# Side-chain replacements in a minibinder against a bacterial methyltransferase domain protein

The target is a bacterial methyltransferase small domain-containing protein.

Target sequence: MSKQQSKKAKQLQESNQYKKAQPQNTQKQKNKQKQQKISGEQYFSAEPSSIDERRTLHVTLRDNDVTVQVSNGVFSTSRLDLGTSVLLKHAPKLPELGKFLDIGCGWGPISIALGLESPNAEIFAVDVNERALELTELNAKNAGLKHIHTSLVDDALKENNTLEFNNFDIIWSNPPIRVGKEILHNILLTWIPRLKVGGAAYLVVQKNLGSDSLITWLAENLGESYSVEKYASSKGYRVIEVLKK

Starting binder sequence: SIMEIILKGFISVAEKAAKGEATEDEKQYFRIRAKNLGKQIKENPKIAETLKEYFDKSPEALKAFEKFLKEAQ

Predicted structure:
């Protein structure tokens, strides 16, 4: 694991380090766009590097047809991401009540699905991307939802908010596997322990981006108070179930 | 960066643990996180440097972290 991630980090570093005096505006803008697309770090950038160009999409979220806004600079930019659609299709039926968390909410597809299925639950949506939170709020409002609480990750992790962003019954996430395993692992160890006993997380991960090794890693690092299993597989993705016992 | 945000959150919980103010959930979180970070500092110099900066500002968090790692051996 760490050797593969180290090689990717070195390649990115070498690409950035060798630059000399170049036509700065053209090369800088091209490199910025290319790097953002390659890394997939749009979920975890507080200020997206692209101009906000919003579009309307008509999508189905867990058997609900909705009209939403998406934007370049917020994952995903032109349609419902296939991994997210696999999660929404295969994740189990939600309880009617409780606290639910969407990690890396983007424009809000998971959060909206949670709220539409369980209108009396409290839904929490976190992201580092302010445009993502704005879109999630807008799309939730347009879907008639009033029980979705958005927050920047930094704000959610402040000491005075620890009780609010804790004791979750359900966590659903399409986590940003492409930011590198190290960052992904730290994100998951930040949030999964905030499940209550008896709570569960459902994570969707591409099989060829290390879903099986992630299952093993989570089981080892969370310990025997948790069980970690394959819940479903479809279209090159796995849905991973993490139960807090 | 998201990593810096996450590490700041860990330091906050470590300080609570050092003061005896951590809830049982916060203690469980601290143990999971400290074990993992103890491994990561051996493998990732950037994480080690960032943690050192935060520990320099919070000797109480460092003490809790080092005590846990020693006891987990």
């Amino acid at each position: 694991m760490s050797k593969q991630q180290s090689k990717k980090a070195k390649q990115l570093q070498e690409s950035n380090q060798y630059k000399k005096a170049q036509p700065q505006n053209t090369q800088k803008q091209k490199n910025k766009q290319k790097q953002q697309k390659i890394s997939g770090e749009q979920y975890f950038s507080a200020e997206p590097s692209s101009i906000d160009e919003r579009r309307t999409l008509h999508v189905t979220l867990r058997d609900n047809d909705v009209t939403v806004q998406v934007s370049n600079g917020v994952f995903s930019t032109s349609r419902l991401d296939l991994g997210t659609s696999v999660l929404l299709k295969h994740a189990p039926k939600l309880p009617e009540l409780g606290k639910f968390l969407d990690i890396g909410c983007g424009w809000g597809p998971i959060s909206i699905a949670l709220g539409l299925e369980s209108p009396n639950a409290e839904i929490f949506a976190v992201d580092v991307n302010e445009r993502a939170l704005e879109l999630t709020e807008l799309n939730a409002k347009n879907a008639g939802l009033k029980h979705i609480h958005t927050s920047l990750v930094d704000d959610a992790l402040k000491e005075n908010n620890t009780l609010e962003f804790n004791n979750f019954d359900i966590i659903w996430s399409n986590p940003p596997i492409r930011v590198g395993k190290e960052i992904l692992h730290n994100i998951l160890l930040t949030w999964i322990p905030r499940l209550k006993v008896g709570g569960a997380a459902y994570l969707v991960v591409q099989k060829n981006l290390g879903s099986d090794s992630l299952i093993t890693w989570l089981a080892e690092n969370l310990g025997e108070s948790y069980s970690v299993e394959k819940y479903a597989s479809s279209k090159g993705y796995r849905v991973i179930e993490v139960l807090k016992k | 960066s998201i990593m810096e945000i996450i590490l700041k959150g860990f330091i906050s919980v470590a300080e609570k643990a050092a003061k005896g103010e951590a809830t049982e959930d916060e203690k469980q979180y601290f143990r999971i996180r400290a074990k993992n970070l103890g491994k990561q500092i051996k493998e990732n110099p950037k994480i080690a440097e960032t943690l050192k900066e935060y520990f320099d500002k919070s000797p109480e968090a460092l003490k809790a972290f080092e005590k846990f790692l020693k006891e987990a051996q």

All structures and binding effects here are computed rather than measured, so they may be mistaken.

## Trial 1: Y29T

So if I introduce Y29T into the starting binder, does binding go down?

Prediction: Yes, it drops. Y29, on the binder's second helix, rests against target T190 and P193. With threonine there, the binder cannot be placed reliably. A likely reason is that the short side chain cannot cover the surface an aromatic ring does. The starting design remains the running best.

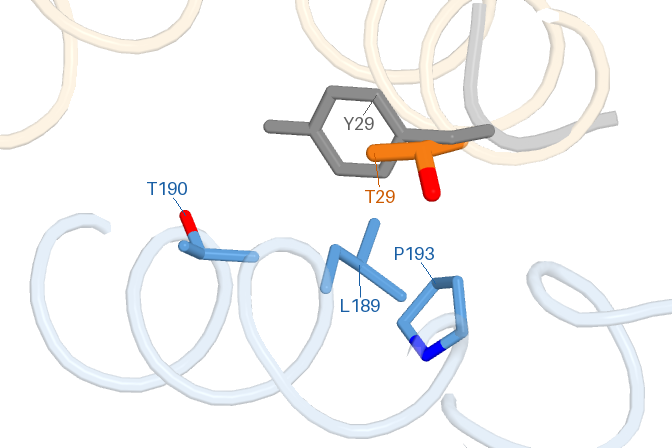
Y29T, with the old side chain in gray, the new one in orange, and target L189, T190 and P193 in blue. In every panel, a dashed line is a polar contact in that particular model; the discussion ignores those that don't recur across predictions.

## Trial 2: R33P

Is R33P deleterious to binding of the target?

Prediction: Yes, deleterious. Binder R33, also on the second helix, hydrogen bonds to target N186 and lies against both N186 and L189. The variant has no dependable pose. Proline lacks the backbone NH that a helix needs, so it probably distorts this part of the binding face. The replacement is set aside.

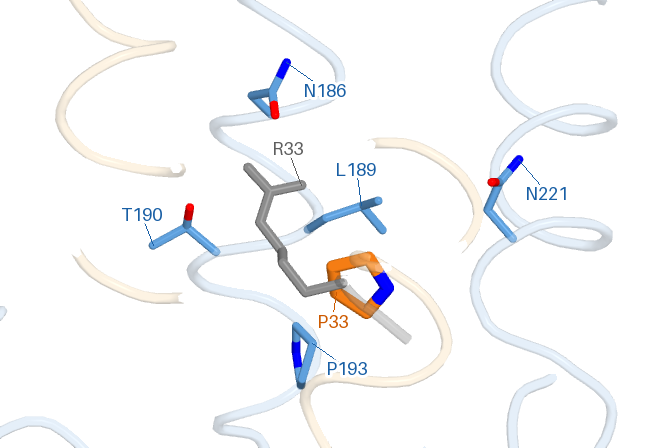
R33P laid onto the earlier design's pose, near target N186, L189 and T190.

## Trial 3: Q28D

Evaluate Q28D: better binder, worse binder, or equivalent?

Prediction: Equivalent. Q28, on the binder's second helix, hydrogen bonds to target K244. Aspartate turns that into a salt bridge and adds a hydrogen bond to target Y226, while binder I47 loses touch with target E182. The changes may cancel, or the charge pair may gain little because water competes for both partners. Q28 stays.

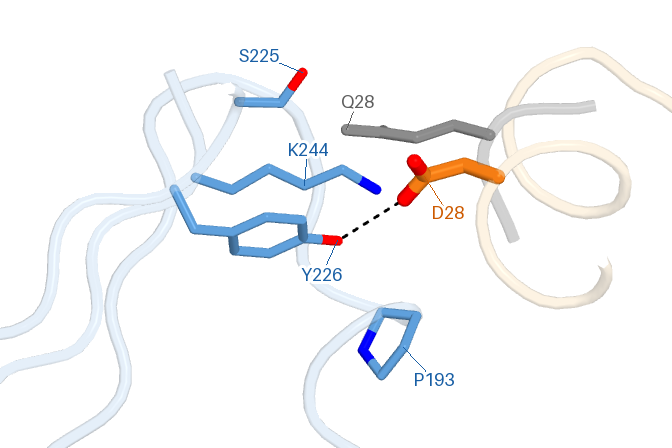
Q28D with target P193, S225, Y226 and K244.

## Trial 4: I32T

Is binding to the target lower or higher after I32T?

Prediction: Lower. Binder I32 reaches from the second helix to target P193. The threonine variant's placement is uncertain, so its contacts are unknown. Threonine is smaller, carries a hydroxyl and is less at home in a helix, any of which could hurt beside a nonpolar proline ring. Isoleucine is retained.

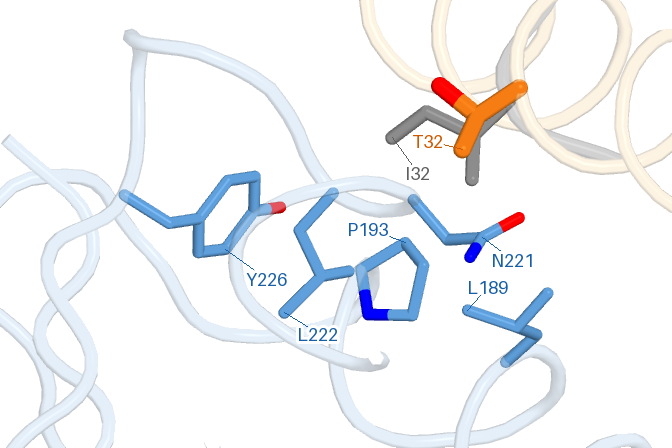
I32T superimposed on the earlier design's pose, with target L189, P193 and L222.

## Trial 5: Q28E

Relative to the running best, is the Q28E variant a tighter or a looser binder?

Prediction: Neither; expected affinity is about the same. Glutamate could in principle pair with target K244, the hydrogen bond partner of binder Q28, but no trustworthy pose emerges to show it. Taken with Q28D, this suggests that a negative charge here is tolerated without benefit. The running best is unchanged.

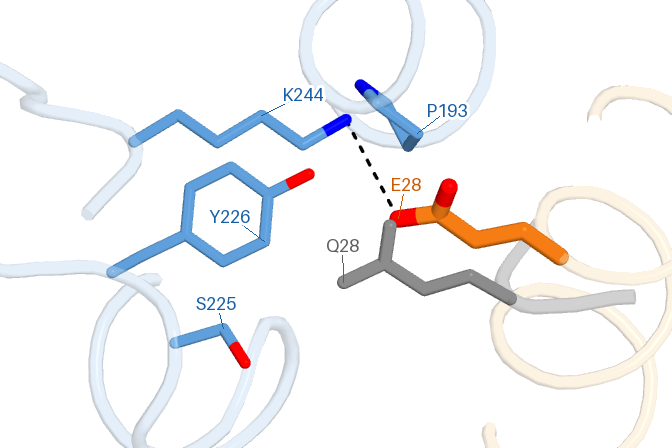
Q28E beside target P193, S225, Y226 and K244.

## Trial 6: I6Q

True or false: would I6Q cost the binder some of its binding?

Prediction: False; binding is retained. I6, on the binder's first helix, touches target N186 and I187. Glutamine keeps only the N186 contact, the pose shifts, and binder M3 also parts from target N186. The site apparently accepts a polar side chain, but with nothing gained, I6 stays.

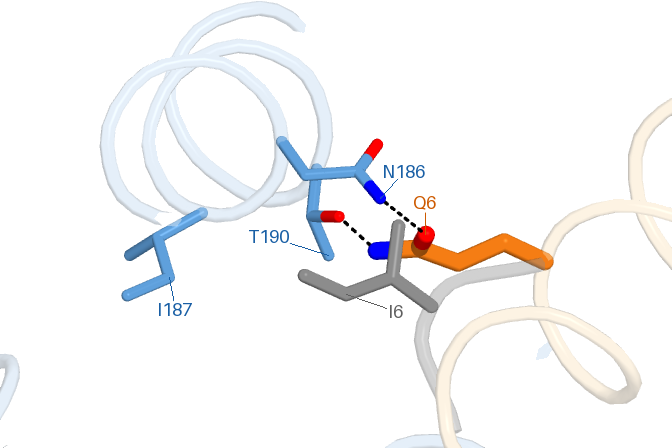
I6Q with target N186, I187 and T190.

## Trial 7: D25L

If I introduce D25L, does binding go down?

Prediction: Yes, it falls. Binder D25, early in the second helix, only grazes target N167 and K244, and the leucine variant settles into no reliable pose. Such light contact hardly explains the loss, though charges attract at a distance, and leucine may forfeit a pull toward the lysine. Aspartate is kept.

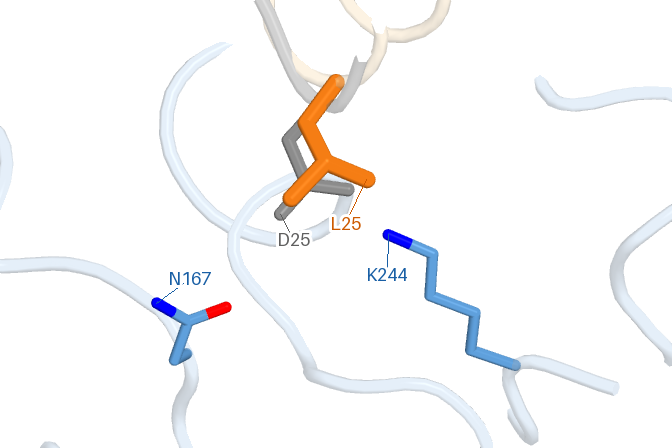
D25L laid onto the earlier design's pose, near target N167 and K244.

## Trial 8: I6V

Is I6V deleterious to binding?

Prediction: No, it is neutral. Valine, a carbon shorter than isoleucine, still meets target N186 but no longer reaches I187. Glutamine gives up the same contact with the same result, so that contact seems dispensable. The starting design is still the running best.

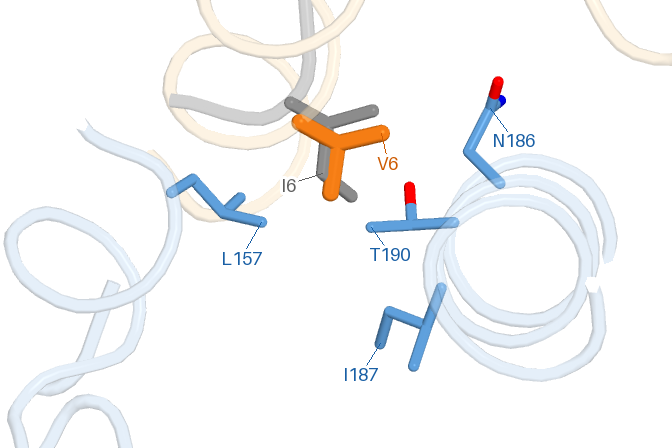
I6V among target L157, N186, I187 and T190.

## Trial 9: K19R

Does K19R make a better binder, a worse binder, or an equivalent one?

Prediction: A far better binder. K19, on the binder's first helix, has no lasting contact with the target, whereas arginine forms a salt bridge with target E159. The charge is unchanged, so arginine's longer reach and broad guanidinium group probably make the difference.

Elsewhere, binder K8 gains a salt bridge with target D154. Binder E21 also comes near the like charge of target E159, a cost that appears to be outweighed. K19R is carried forward in the new running best.

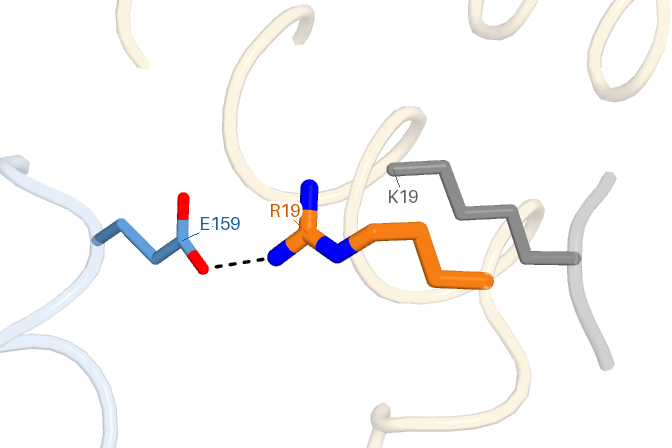
K19R with target E159.

## Trial 10: Y54L

Is binding lower or higher after Y54L?

Prediction: Higher. Position 54 is on the binder's third helix, where neither tyrosine nor leucine makes steady contact with the target. The only interface change is that binder I2 leaves target V128, so the contacts do not explain the gain. Leucine might help the binder's own helices fit together. Y54L joins K19R in the running best.

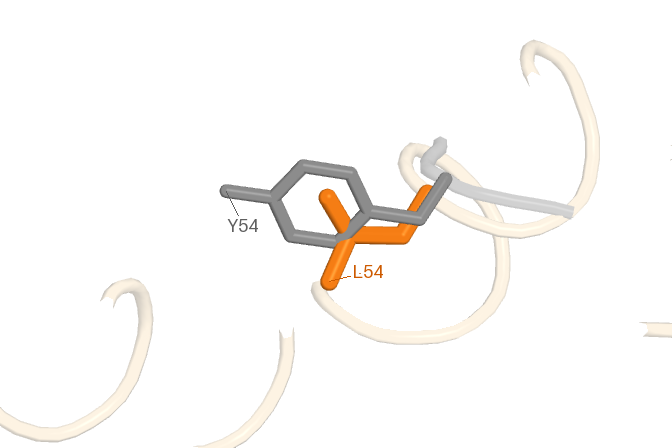
Y54L, with no target residue close enough to be drawn.

## Trial 11: M3A

Compared with the running best, is the M3A variant tighter or looser?

Prediction: Much looser. Binder M3, on the first helix, lies across target I183 and N186, while alanine only brushes I183. Binder S12 and K16 also lose their contacts with target E159. Binder R33 gains packing on target N186 and binder E15 moves away from the like charge of target E159, but these evidently do not compensate. The long methionine may help seat the whole helix, and it stays.

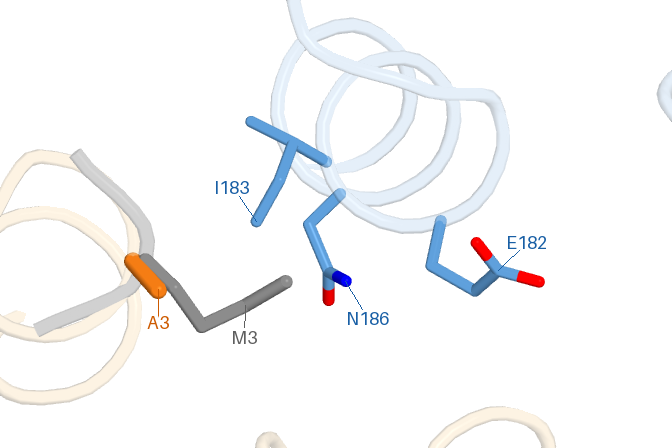
M3A with target E182, I183 and N186.

## Trial 12: I5T

True or false: would I5T cost some binding to the target?

Prediction: True, some binding is lost. Binder I5, on the first helix, sits against target V153 and D154, and so does threonine. With the partners unchanged, the cause may be the quality of the contact, since a smaller, polar side chain buries less nonpolar surface against valine. I5 is kept.

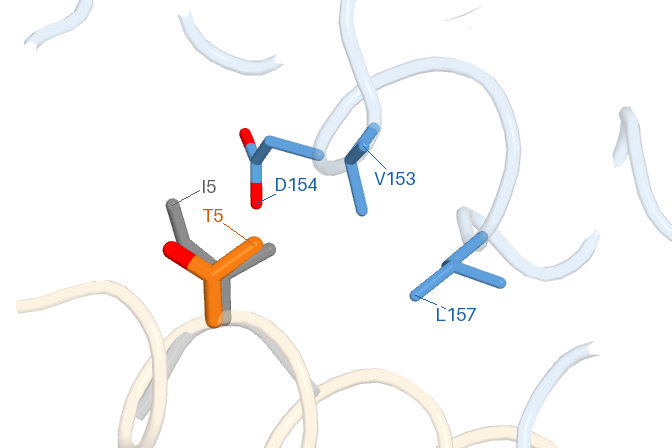
I5T beside target V153, D154 and L157.

## Trial 13: E26V

So if I introduce E26V, does binding go down?

Prediction: Yes, it drops sharply. Binder E26, on the second helix, hydrogen bonds to target T162. No convincing bound arrangement appears for the variant. Valine's side chain cannot make that bond, and its branching near the backbone suits a helix poorly, so both effects may contribute. The running best keeps glutamate.

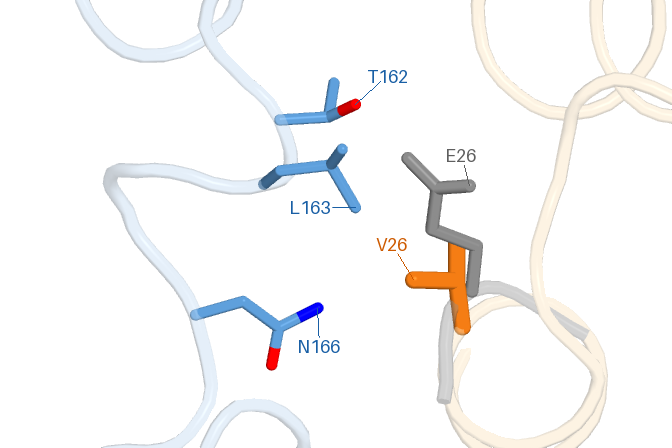
E26V overlaid on the earlier design's pose, with target T162, L163 and N166.

## Trial 14: N36W

Is N36W deleterious to binding of the target?

Prediction: Yes, strongly deleterious. Binder N36, on the second helix, touches target L189 and hydrogen bonds to target N221. How the tryptophan variant would sit is unresolved. Its large ring plausibly crowds a site that fits a compact amide, and may sacrifice the hydrogen bond too. N36 remains.

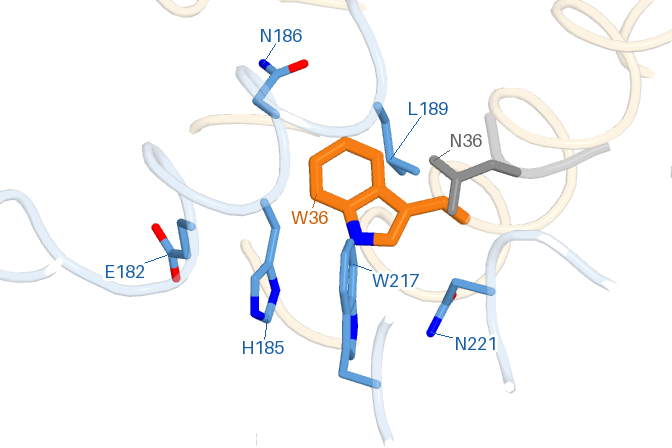
N36W among target residues including N186, L189, W217 and N221.

## Trial 15: R33M

Evaluate R33M: better binder, worse binder, or equivalent?

Prediction: A much better binder. In the running best, binder R33 hydrogen bonds to target N186 and leans on L189. Methionine gives up the bond and packs against both residues. It probably fills this spot without the cost of burying a charge and, unlike proline, keeps the helix intact.

Other contacts adjust as well. Binder D25 gains a salt bridge with target K244, binder Q28 hydrogen bonds to target Y226, and binder I2 trades target I183 for V128. Binder M3 and S12 lose contact with target N186 and E159, respectively. R33M is carried forward alongside K19R and Y54L.

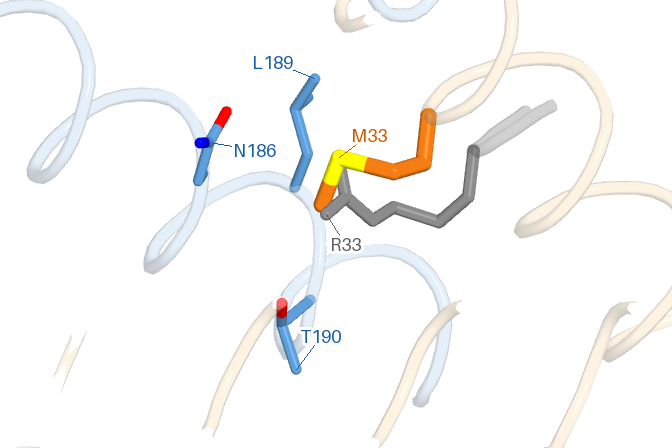
R33M with target N186, L189 and T190.

## Trial 16: D25M

Is binding to the target lower or higher after D25M?

Prediction: Far lower. Binder D25 now has a salt bridge with target K244, which methionine exchanges for packing against target P193 and R194. Binder I6 also loses target T190, and binder N36 loses target W217. Since leucine fares poorly here too, the position seems to need its negative charge more than added nonpolar surface. D25 stays.

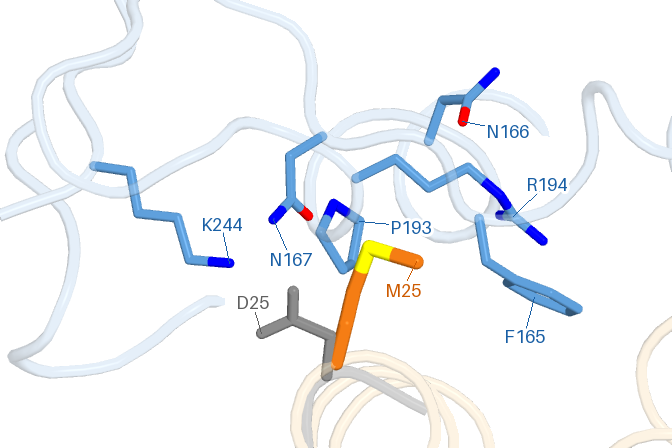
D25M near target residues including N167, P193, R194 and K244.

## The overall best design

The best design of the series carries K19R, R33M and Y54L. It is predicted to bind far better than the start, and its interface is modelled with confidence.

Final binder sequence: SIMEIILKGFISVAEKAARGEATEDEKQYFRIMAKNLGKQIKENPKIAETLKELFDKSPEALKAFEKFLKEAQ

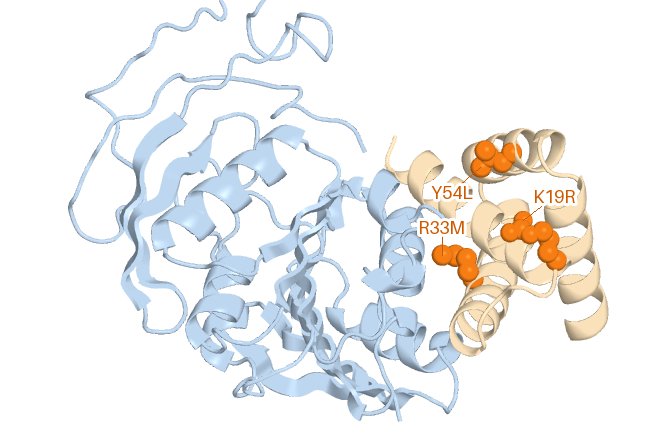
The whole final complex, with the target in pale blue, the binder in pale orange, and side chains that differ from the start as orange spheres.

## What does this target want from a binder?

The predictions favor a nonpolar center on the binder's second helix, facing the target helix that bears N186, L189, T190 and P193. That means a broad ring at binder position 29, isoleucine over threonine at 32, and methionine over arginine at 33, with a compact asparagine nearby at 36. On the first helix, they favor substantial nonpolar side chains: binder M3 against target I183, and binder I5 against target V153.

Around this center, they favor matched polar partners: binder R19 with target E159, binder D25 with target K244, and glutamate at binder position 26, near target T162. Away from the interface, leucine is preferred to tyrosine at binder position 54, for reasons the contacts leave open. Binder positions 6 and 28 are more forgiving, with valine or glutamine tolerated at 6 and either acid at 28.

The predictions argue against trimming the binder's packing residues at 3, 5, 29 and 32, placing proline at 33 or tryptophan at 36, and exchanging the acids at 25 and 26 for nonpolar side chains.